# Side-chain recognition between a nanobody and a methionine sulfoxide reductase

The target was a peptide methionine sulfoxide reductase sequence from Bacteroidota: MTLLKTIQNFPLGYSEVQYKNAKYGVIKREFNQGKSYKIYASELGGNNFISLNYYCTSQQELLKPCEMPTEKVIHFLKHCKMI

The starting binder was a 126-residue nanobody: EVQLLESGGGLVQPGGSLRLSCAASGFTFSSSEMSWVRQAPGKGPEWVSGISSSGSETYYADSVQGRFTISRDNSKNTLYLQMNSLRAEDTAVYYCARESNVIRIINGELYKFDSRGQGTLVTVSS

Here is the predicted structure of the unmutated complex.
């Protein structure tokens, strides 16, 4: 599954996922007529979070981790499971 | 110009340990996310470990979890990889790499790094 399809599979607004033995509340916001997204995932009952912007231009896909290592974001996107 | 110089590689028996170092210059090291990437002979690059700019968060590939420890000393502009319990499959050239601020994705492949060094060879042989 491509990274774009993974990001597209999140519903806009609030959803929940299972990741690394914890539940995360996920908020997905859409901008620029669907050409960019903000995803913020917060650990329920804990302090961890994942934050990223995603942009789909005519020339390329761009991922912007929000002040965190890229692998933290990528691992979350690849391994979280919708509840 | 960004310069990354790896050292500490060598020949080691299975079960042994090595500590790799990477001297960084030409950029604000303390503001950069850093990784170790390895490339075994005849294979593509494999991400090994990553560390946040402050050193407070560390991440590992499943293949090295529990055996390798990434660390950094921002006062010395140096990145480290402590490798314990080495196995034959750890044989590779190890590269110190700086993460890009924005990650390009092309045909499902992530281009996470904008700079890497020349590498240091680690050979694990019985």
């Amino acid at each position: 599954m491509t990274l774009l399809k993974t990001i597209q599979n999140f519903p806009l607004g609030y959803s929940e996922v299972q990741y690394k033995n914890a539940k995360y509340g996920v908020i997905k916001r859409e901008f620029n007529q669907g050409k960019s997204y903000k995803i913020y995932a917060s650990e329920l009952g804990g302090n961890n979070f994942i934050s990223l912007n995603y942009y789909c231009t005519s020339q390329q896909e761009l991922l912007k981790p929000c002040e965190m290592p890229t692998e933290k974001v990528i691992h979350f996107l690849k391994h979280c499971k919708m509840i | 110009e960004v310069q990354l110089l790896e050292s500490g590689g060598g020949l080691v028996q299975p079960g042994g340990s090595l500590r790799l170092s990477c001297a960084a210059s030409g950029f604000t090291f303390s503001s950069s996310e850093m990784s170790w990437v390895r490339q075994a002979p005849g294979k593509g690059p494999e991400w090994v470990s990553g560390i946040s700019s402050s050193g407070s968060e560390t991440y590992y590939a499943d293949s090295v979890q529990g055996r390798f420890t990434i660390s950094r000393d921002n006062s010395k502009n140096t990145l480290y990889l402590q490798m314990n319990s080495l196995r034959a499959e750890d044989t590779a050239v190890y590269y110190c790499a700086r993460e890009s601020n924005v990650i390009r994705i092309i045909n499902g492949e992530l281009y996470k790094f904008d700079s890497r060094g020349q590498g240091t060879l680690v050979t694990v042989s019985s």

The site had two parts. Along a target strand, Glu61 and Leu63 formed backbone hydrogen bonds with Ile105 and Ile103 of the binder's third binding loop, CDR3. Nearby, the target's Pro69 led into a helix bearing Thr70, Glu71, Lys72 and Ile74, a stretch that met all three binding loops and the binder's framework residue Trp47.

All structures and binding effects described here were computed, not measured. Every swap was made in the binder, on the best design so far, and numbering runs sequentially along each chain, without an antibody scheme.

## 1. Binder position 110

With valine in place of Leu110, the mutant was predicted to bind worse than the starting design. Leucine had rested against the target's Ile74. The shorter valine may have fallen short of it, but no reliable pose emerged to confirm this.

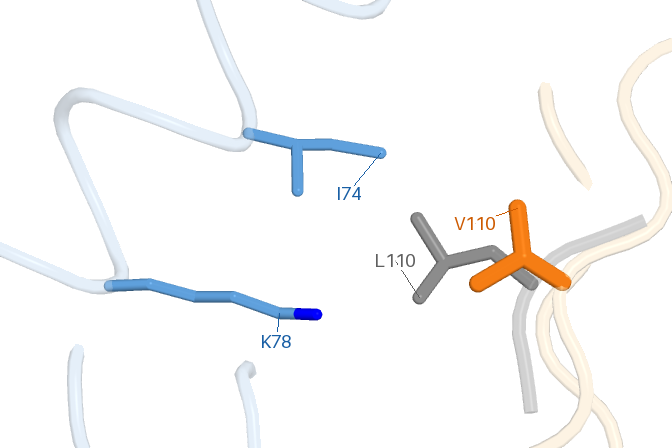
Valine (orange) in place of Leu110 (gray), with target residues Ile74 and Lys78 (blue). Only one of the repeated predictions is pictured each time, with dashes for its possible hydrogen bonds; the discussion ignores those that don't recur across predictions.

## 2. Binder positions 52 and 59

Lysine in place of Ser52, with tryptophan in place of Tyr59, impaired predicted binding. Both original CDR2 residues had touched the target's Pro69, and the tyrosine also met its Lys72. The mutant's placement was uncertain, and neither swap could be blamed alone.

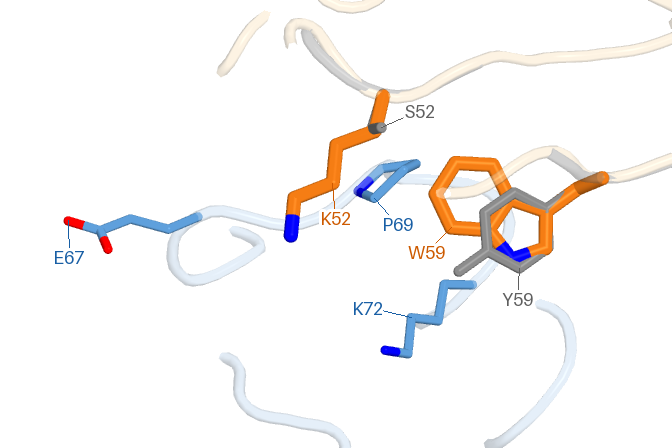
Lysine and tryptophan in place of Ser52 and Tyr59, laid onto the earlier pose beside target Glu67, Pro69 and Lys72.

## 3. Binder position 57

The complex bearing tyrosine in place of Glu57 was expected to be looser. Glutamate had formed a salt bridge with the target's Lys72. Loss of that charge pair was a plausible cause, although the new contacts could not be established.

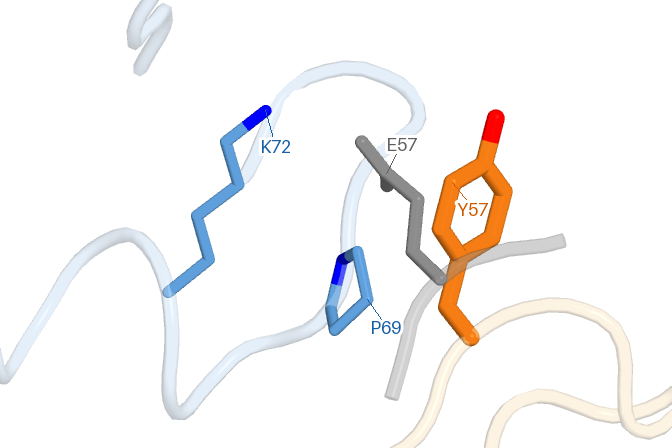
Tyrosine in place of Glu57, with target Pro69 and Lys72.

## 4. Binder position 52

Arginine in place of Ser52 gave a worse predicted binder. Serine had sat against the target's Pro69, and without a dependable model of the mutant, the contacts offered no explanation.

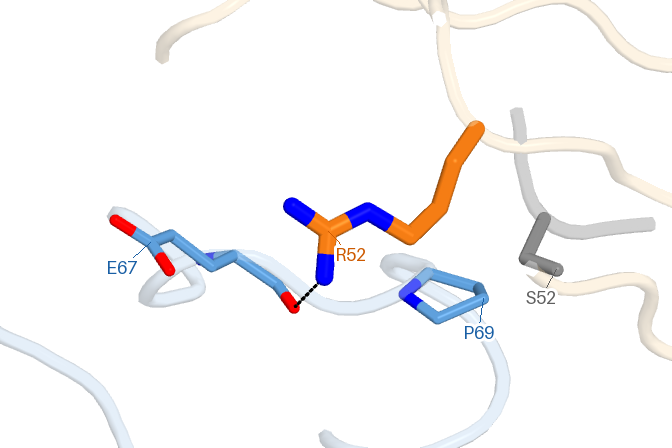
Arginine in place of Ser52, with target Glu67 and Pro69.

## 5. Binder position 59

Phenylalanine in place of Tyr59 improved computed binding. The ring still lay against the target's Pro69 and Lys72, and the binder's Glu57 gained packing against that lysine. The aromatic face apparently mattered here, while the hydroxyl was dispensable. Phe59 was carried forward.

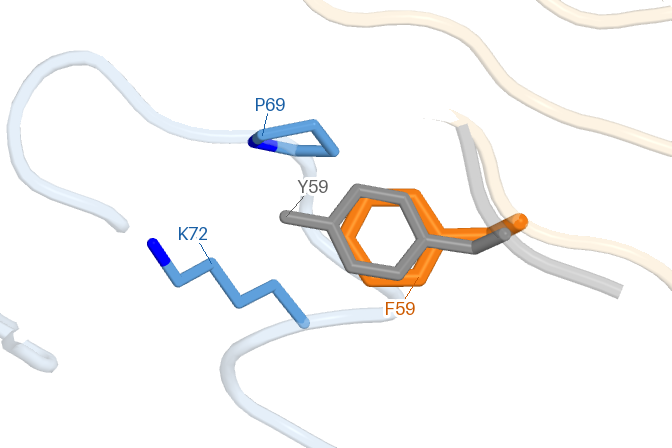
Phenylalanine in place of Tyr59, with target Pro69 and Lys72.

## 6. Binder position 52

With tyrosine in place of Ser52, the complex was predicted to be far looser than with the best design so far. Serine had contacted the target's Pro69, but the mutant could not be placed reliably, leaving the cause open.

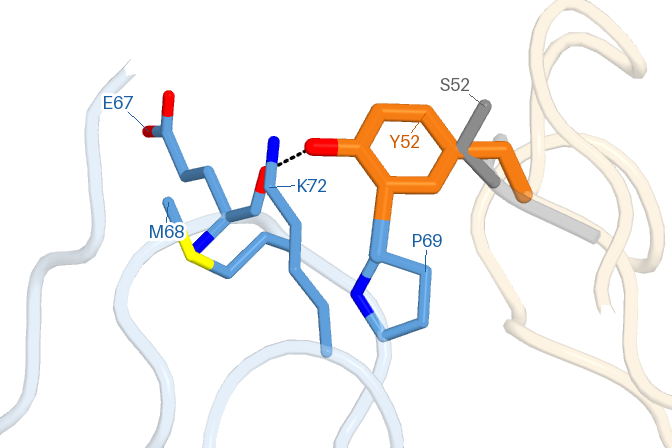
Tyrosine in place of Ser52, with target Glu67, Met68, Pro69 and Lys72.

## 7. Binder position 104

Tyrosine in place of Arg104 made a far worse binder in the prediction. This CDR3 arginine had leaned on Leu62 of the target strand. No trustworthy pose showed why an aromatic ring served so poorly.

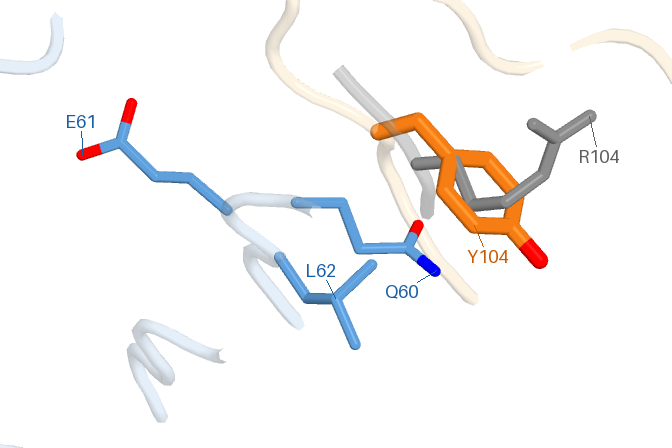
Tyrosine in place of Arg104, with target Gln60, Glu61 and Leu62.

## 8. Binder positions 52 and 57

Proline in place of Ser52, with threonine in place of Glu57, severely impaired modelled binding. The original residues had met the target's Pro69 and Lys72, respectively, and the new arrangement was unresolved. Proline might have strained CDR2, while threonine could not preserve the salt bridge.

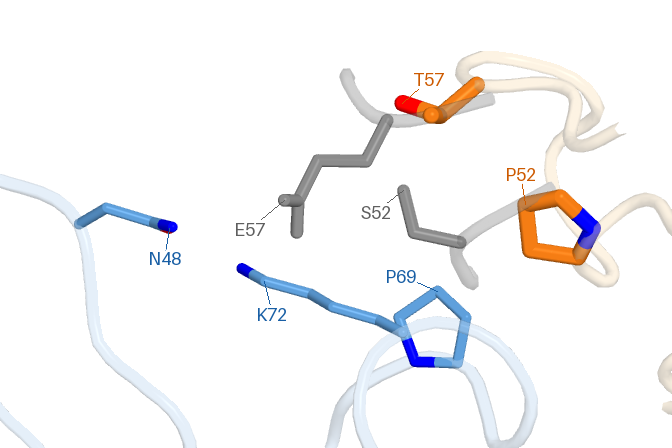
Proline and threonine in place of Ser52 and Glu57, with target Asn48, Pro69 and Lys72.

## 9. Binder position 102

The complex with tryptophan in place of Val102 was computed to be looser. Valine had fitted against the target's Leu62 and Lys64. The large indole may have crowded the strand, though its position remained uncertain.

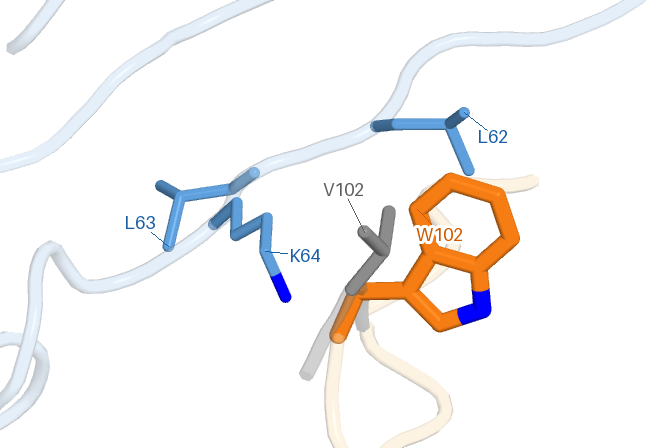
Tryptophan in place of Val102, with target Leu62, Leu63 and Lys64.

## 10. Binder position 99

The mutant with valine in place of Glu99 was predicted to be a far better binder. Glutamate had hydrogen-bonded to the side chain and backbone of the target's Thr70. Valine instead packed against that threonine, while the binder's Glu33, in CDR1, took over both bonds.

One acidic partner beside a compact nonpolar group may have suited the threonine better than two competing acids. Some packing was lost by the binder's Ser52, Glu57 and Lys112. Val99 was carried forward alongside Phe59.

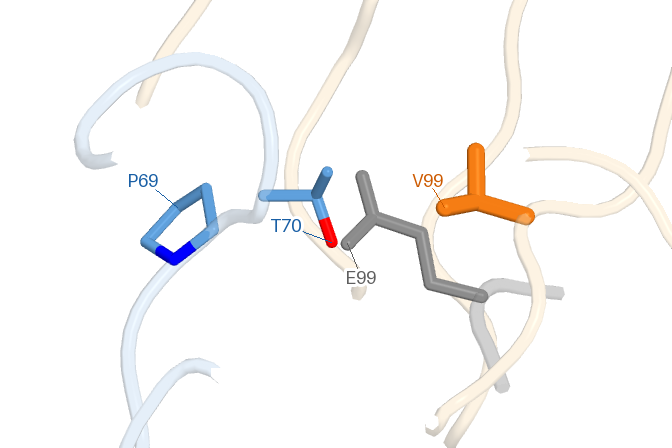
Valine in place of Glu99, with target Pro69 and Thr70.

## 11. Binder position 105

Methionine in place of Ile105 weakened predicted binding. The backbone hydrogen bond to the target's Glu61 survived, but packing against that residue disappeared. The branched isoleucine probably fitted the strand better than a flexible chain.

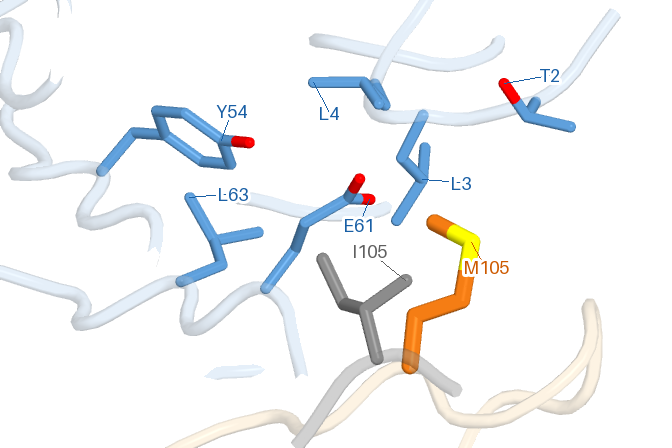
Methionine in place of Ile105, with target Leu3, Tyr54, Glu61 and Leu63.

## 12. Binder position 103

With leucine in place of Ile103, the complex was expected to be about as tight as before. Leucine kept the backbone bond to the target's Leu63 and the packing on its Leu63 and Thr70, exchanging target Ile74 for Pro65. The binder's Ile105 also reached target Tyr54. The trade appeared even, and Ile103 stayed.

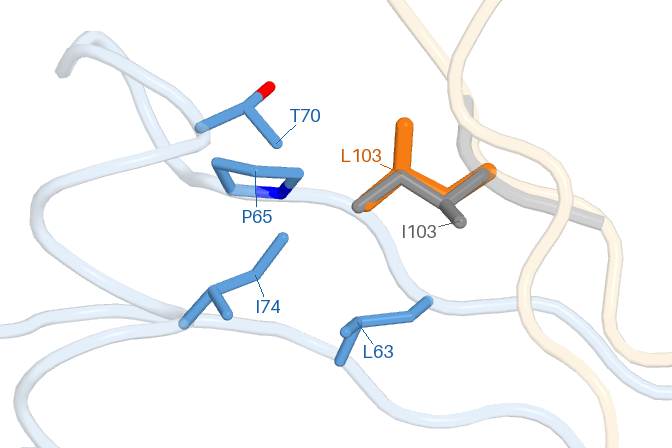
Leucine in place of Ile103, with target Leu63, Pro65, Thr70 and Ile74.

## 13. Binder position 52

Isoleucine in place of Ser52 produced a poorer predicted binder. Serine by now only grazed the target's Pro69. Isoleucine packed against it, but the binder's Glu57 lost its own contact with that proline, possibly outweighing the gain.

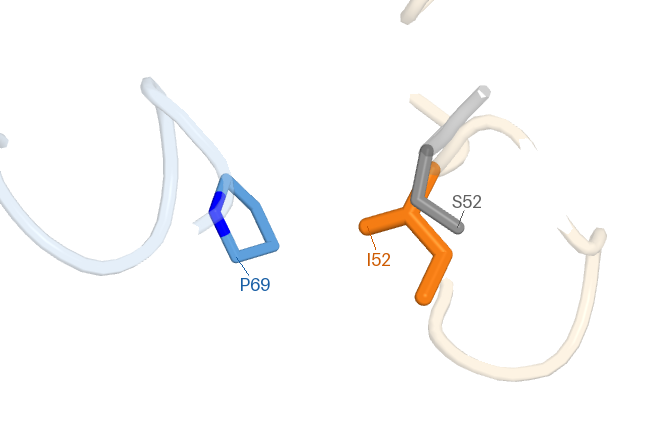
Isoleucine in place of Ser52, with target Pro69.

## 14. Binder positions 33 and 59

Tryptophan in place of Glu33, with leucine in place of Phe59, greatly impaired computed binding. Glutamate had hydrogen-bonded to the target's Thr70 and Glu71, while phenylalanine covered its Pro69, Glu71 and Lys72. No credible pose resulted, and losing either the carboxylate or the phenyl ring could have been responsible.

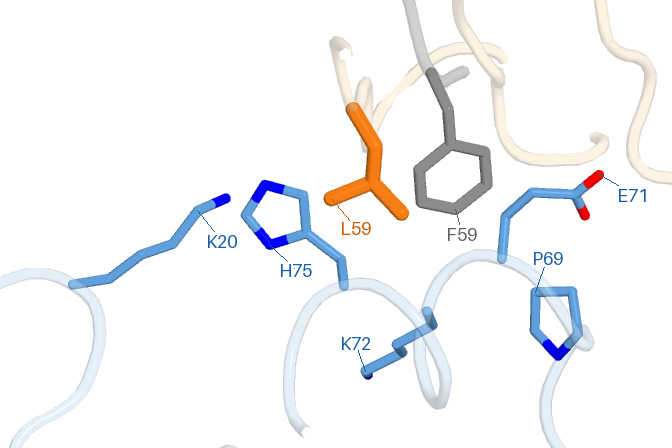
Leucine in place of Phe59, with target Pro69, Glu71 and Lys72.

## 15. Binder position 103

The complex bearing methionine in place of Ile103 was predicted to be looser. Methionine kept the backbone bond and touched the target's Leu63, Pro65 and Thr70, as leucine had, while the binder's Leu110 gained contact with target Leu63. These contacts did not explain the decline, though ordering a more flexible chain may have carried a cost.

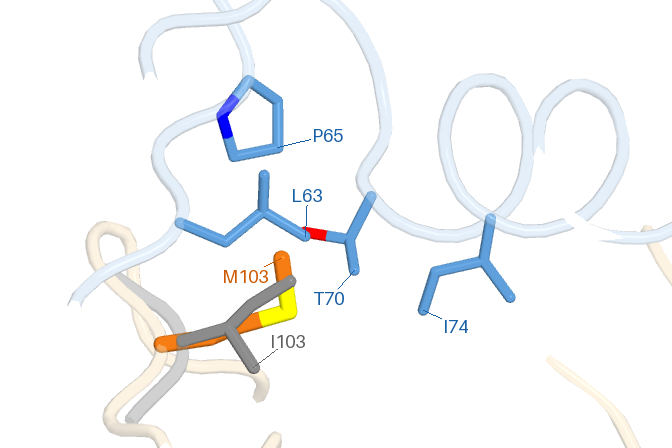
Methionine in place of Ile103, with target Leu63, Pro65, Thr70 and Ile74.

## 16. Binder positions 52 and 104

Tyrosine in place of Ser52, with proline in place of Arg104, gave a better predicted binder than the best design so far. Tyrosine lay against the target's Met68 and Pro69, where serine had only skimmed the latter. Proline gave up arginine's packing on target Leu62 and merely brushed the strand, while the binder's Ile105 gained contact with target Tyr54.

Tyrosine had fared badly in mutant 6, so its effect probably depended on Val99, Pro104 or both. Neither new swap could claim the credit alone, and both were carried forward.

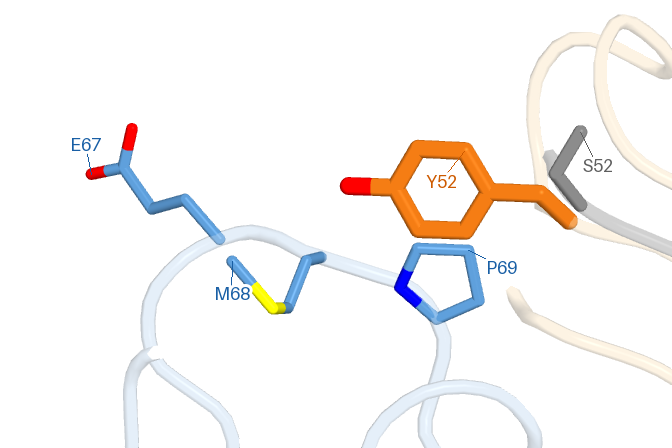
Tyrosine in place of Ser52, with target Glu67, Met68 and Pro69.

## 17. Binder position 105

Arginine in place of Ile105 sharply reduced predicted binding. It kept the backbone bond, added a salt bridge to the target's Glu61 and reached its Leu4. However, packing on target Tyr54 and Leu63 vanished, and the binder's Leu110 left target Ile74. The charge pair apparently could not repay the lost nonpolar contact.

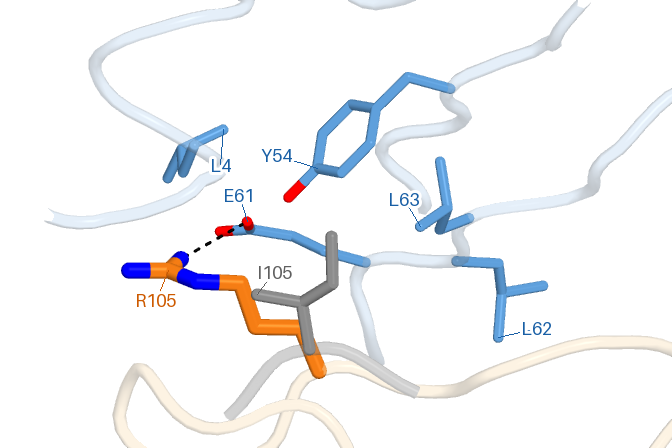
Arginine in place of Ile105, with target Leu4, Tyr54, Glu61 and Leu63.

## 18. Binder positions 35 and 103

With threonine in place of Ser35 and valine in place of Ile103, the modelled complex was far looser. Serine, in CDR1, had scarcely met the target's Glu71, and threonine found no steady partner. Valine held target Leu63 but lost target Pro65 and Thr70, although the binder's Ser100 gained a backbone hydrogen bond to the latter. Valine's shorter reach was a plausible cause, but the swaps were not tested separately.

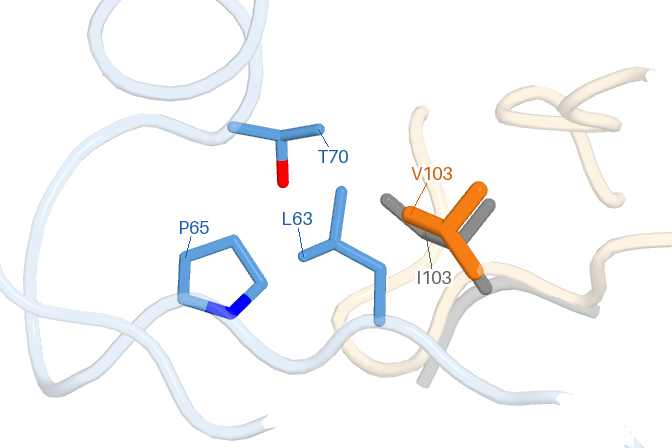
Valine in place of Ile103, with target Leu63, Pro65 and Thr70.

## 19. Binder positions 102 and 103

Glutamate in place of Val102, with serine in place of Ile103, strongly impaired predicted binding. The original pair had covered the target's Leu62 through Pro65 and its Thr70. Polar replacements presumably suited this largely nonpolar surface poorly, although no reliable structure was obtained.

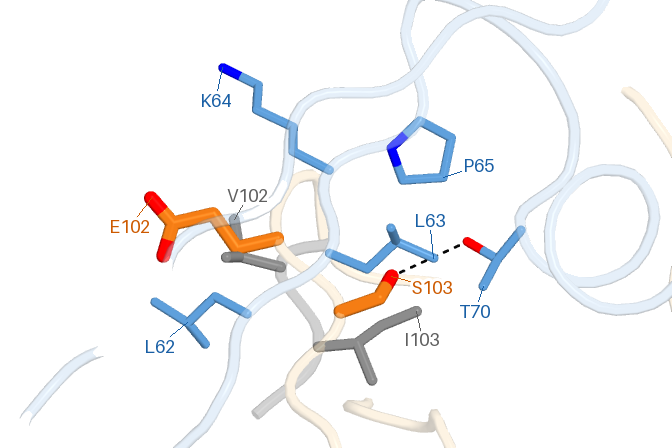
Glutamate and serine in place of Val102 and Ile103, with target Leu62, Leu63, Lys64, Pro65 and Thr70.

## What the target favored

The best design overall was mutant 16: EVQLLESGGGLVQPGGSLRLSCAASGFTFSSSEMSWVRQAPGKGPEWVSGIYSSGSETFYADSVQGRFTISRDNSKNTLYLQMNSLRAEDTAVYYCARVSNVIPIINGELYKFDSRGQGTLVTVSS

It differed from the start by Tyr52, Phe59, Val99 and Pro104. Its interface was confidently modelled, and its predicted binding was far better than that of the starting design.

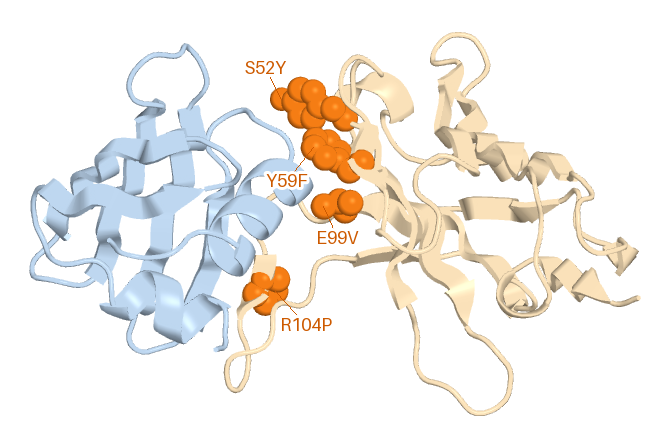
The final complex, with the target pale blue, the binder pale orange and side chains that differ from the start as orange spheres.

Along the target strand, the predictions favored backbone pairing supported by branched, nonpolar binder side chains: valine at 102, isoleucine or leucine at 103, and isoleucine at 105. Around the helix, they favored a small hydrophobic residue at binder position 99, with Glu33 supplying hydrogen bonds to target Thr70, and phenylalanine at 59 against target Pro69 and Lys72. The binder's Leu110 covered target Ile74, while its Trp47 and Lys112 engaged target Glu71. Tyrosine at binder position 52 was favored only in company with Val99 and Pro104.

Within the binder, the predictions argued against methionine at 103 or 105, arginine at 105, large aromatics at 102 or 104, a polar pair at 102 and 103, a shorter residue at 110, and the replacements tried for Glu57. On the whole, they favored preserving close nonpolar fit over adding a polar bond at its expense.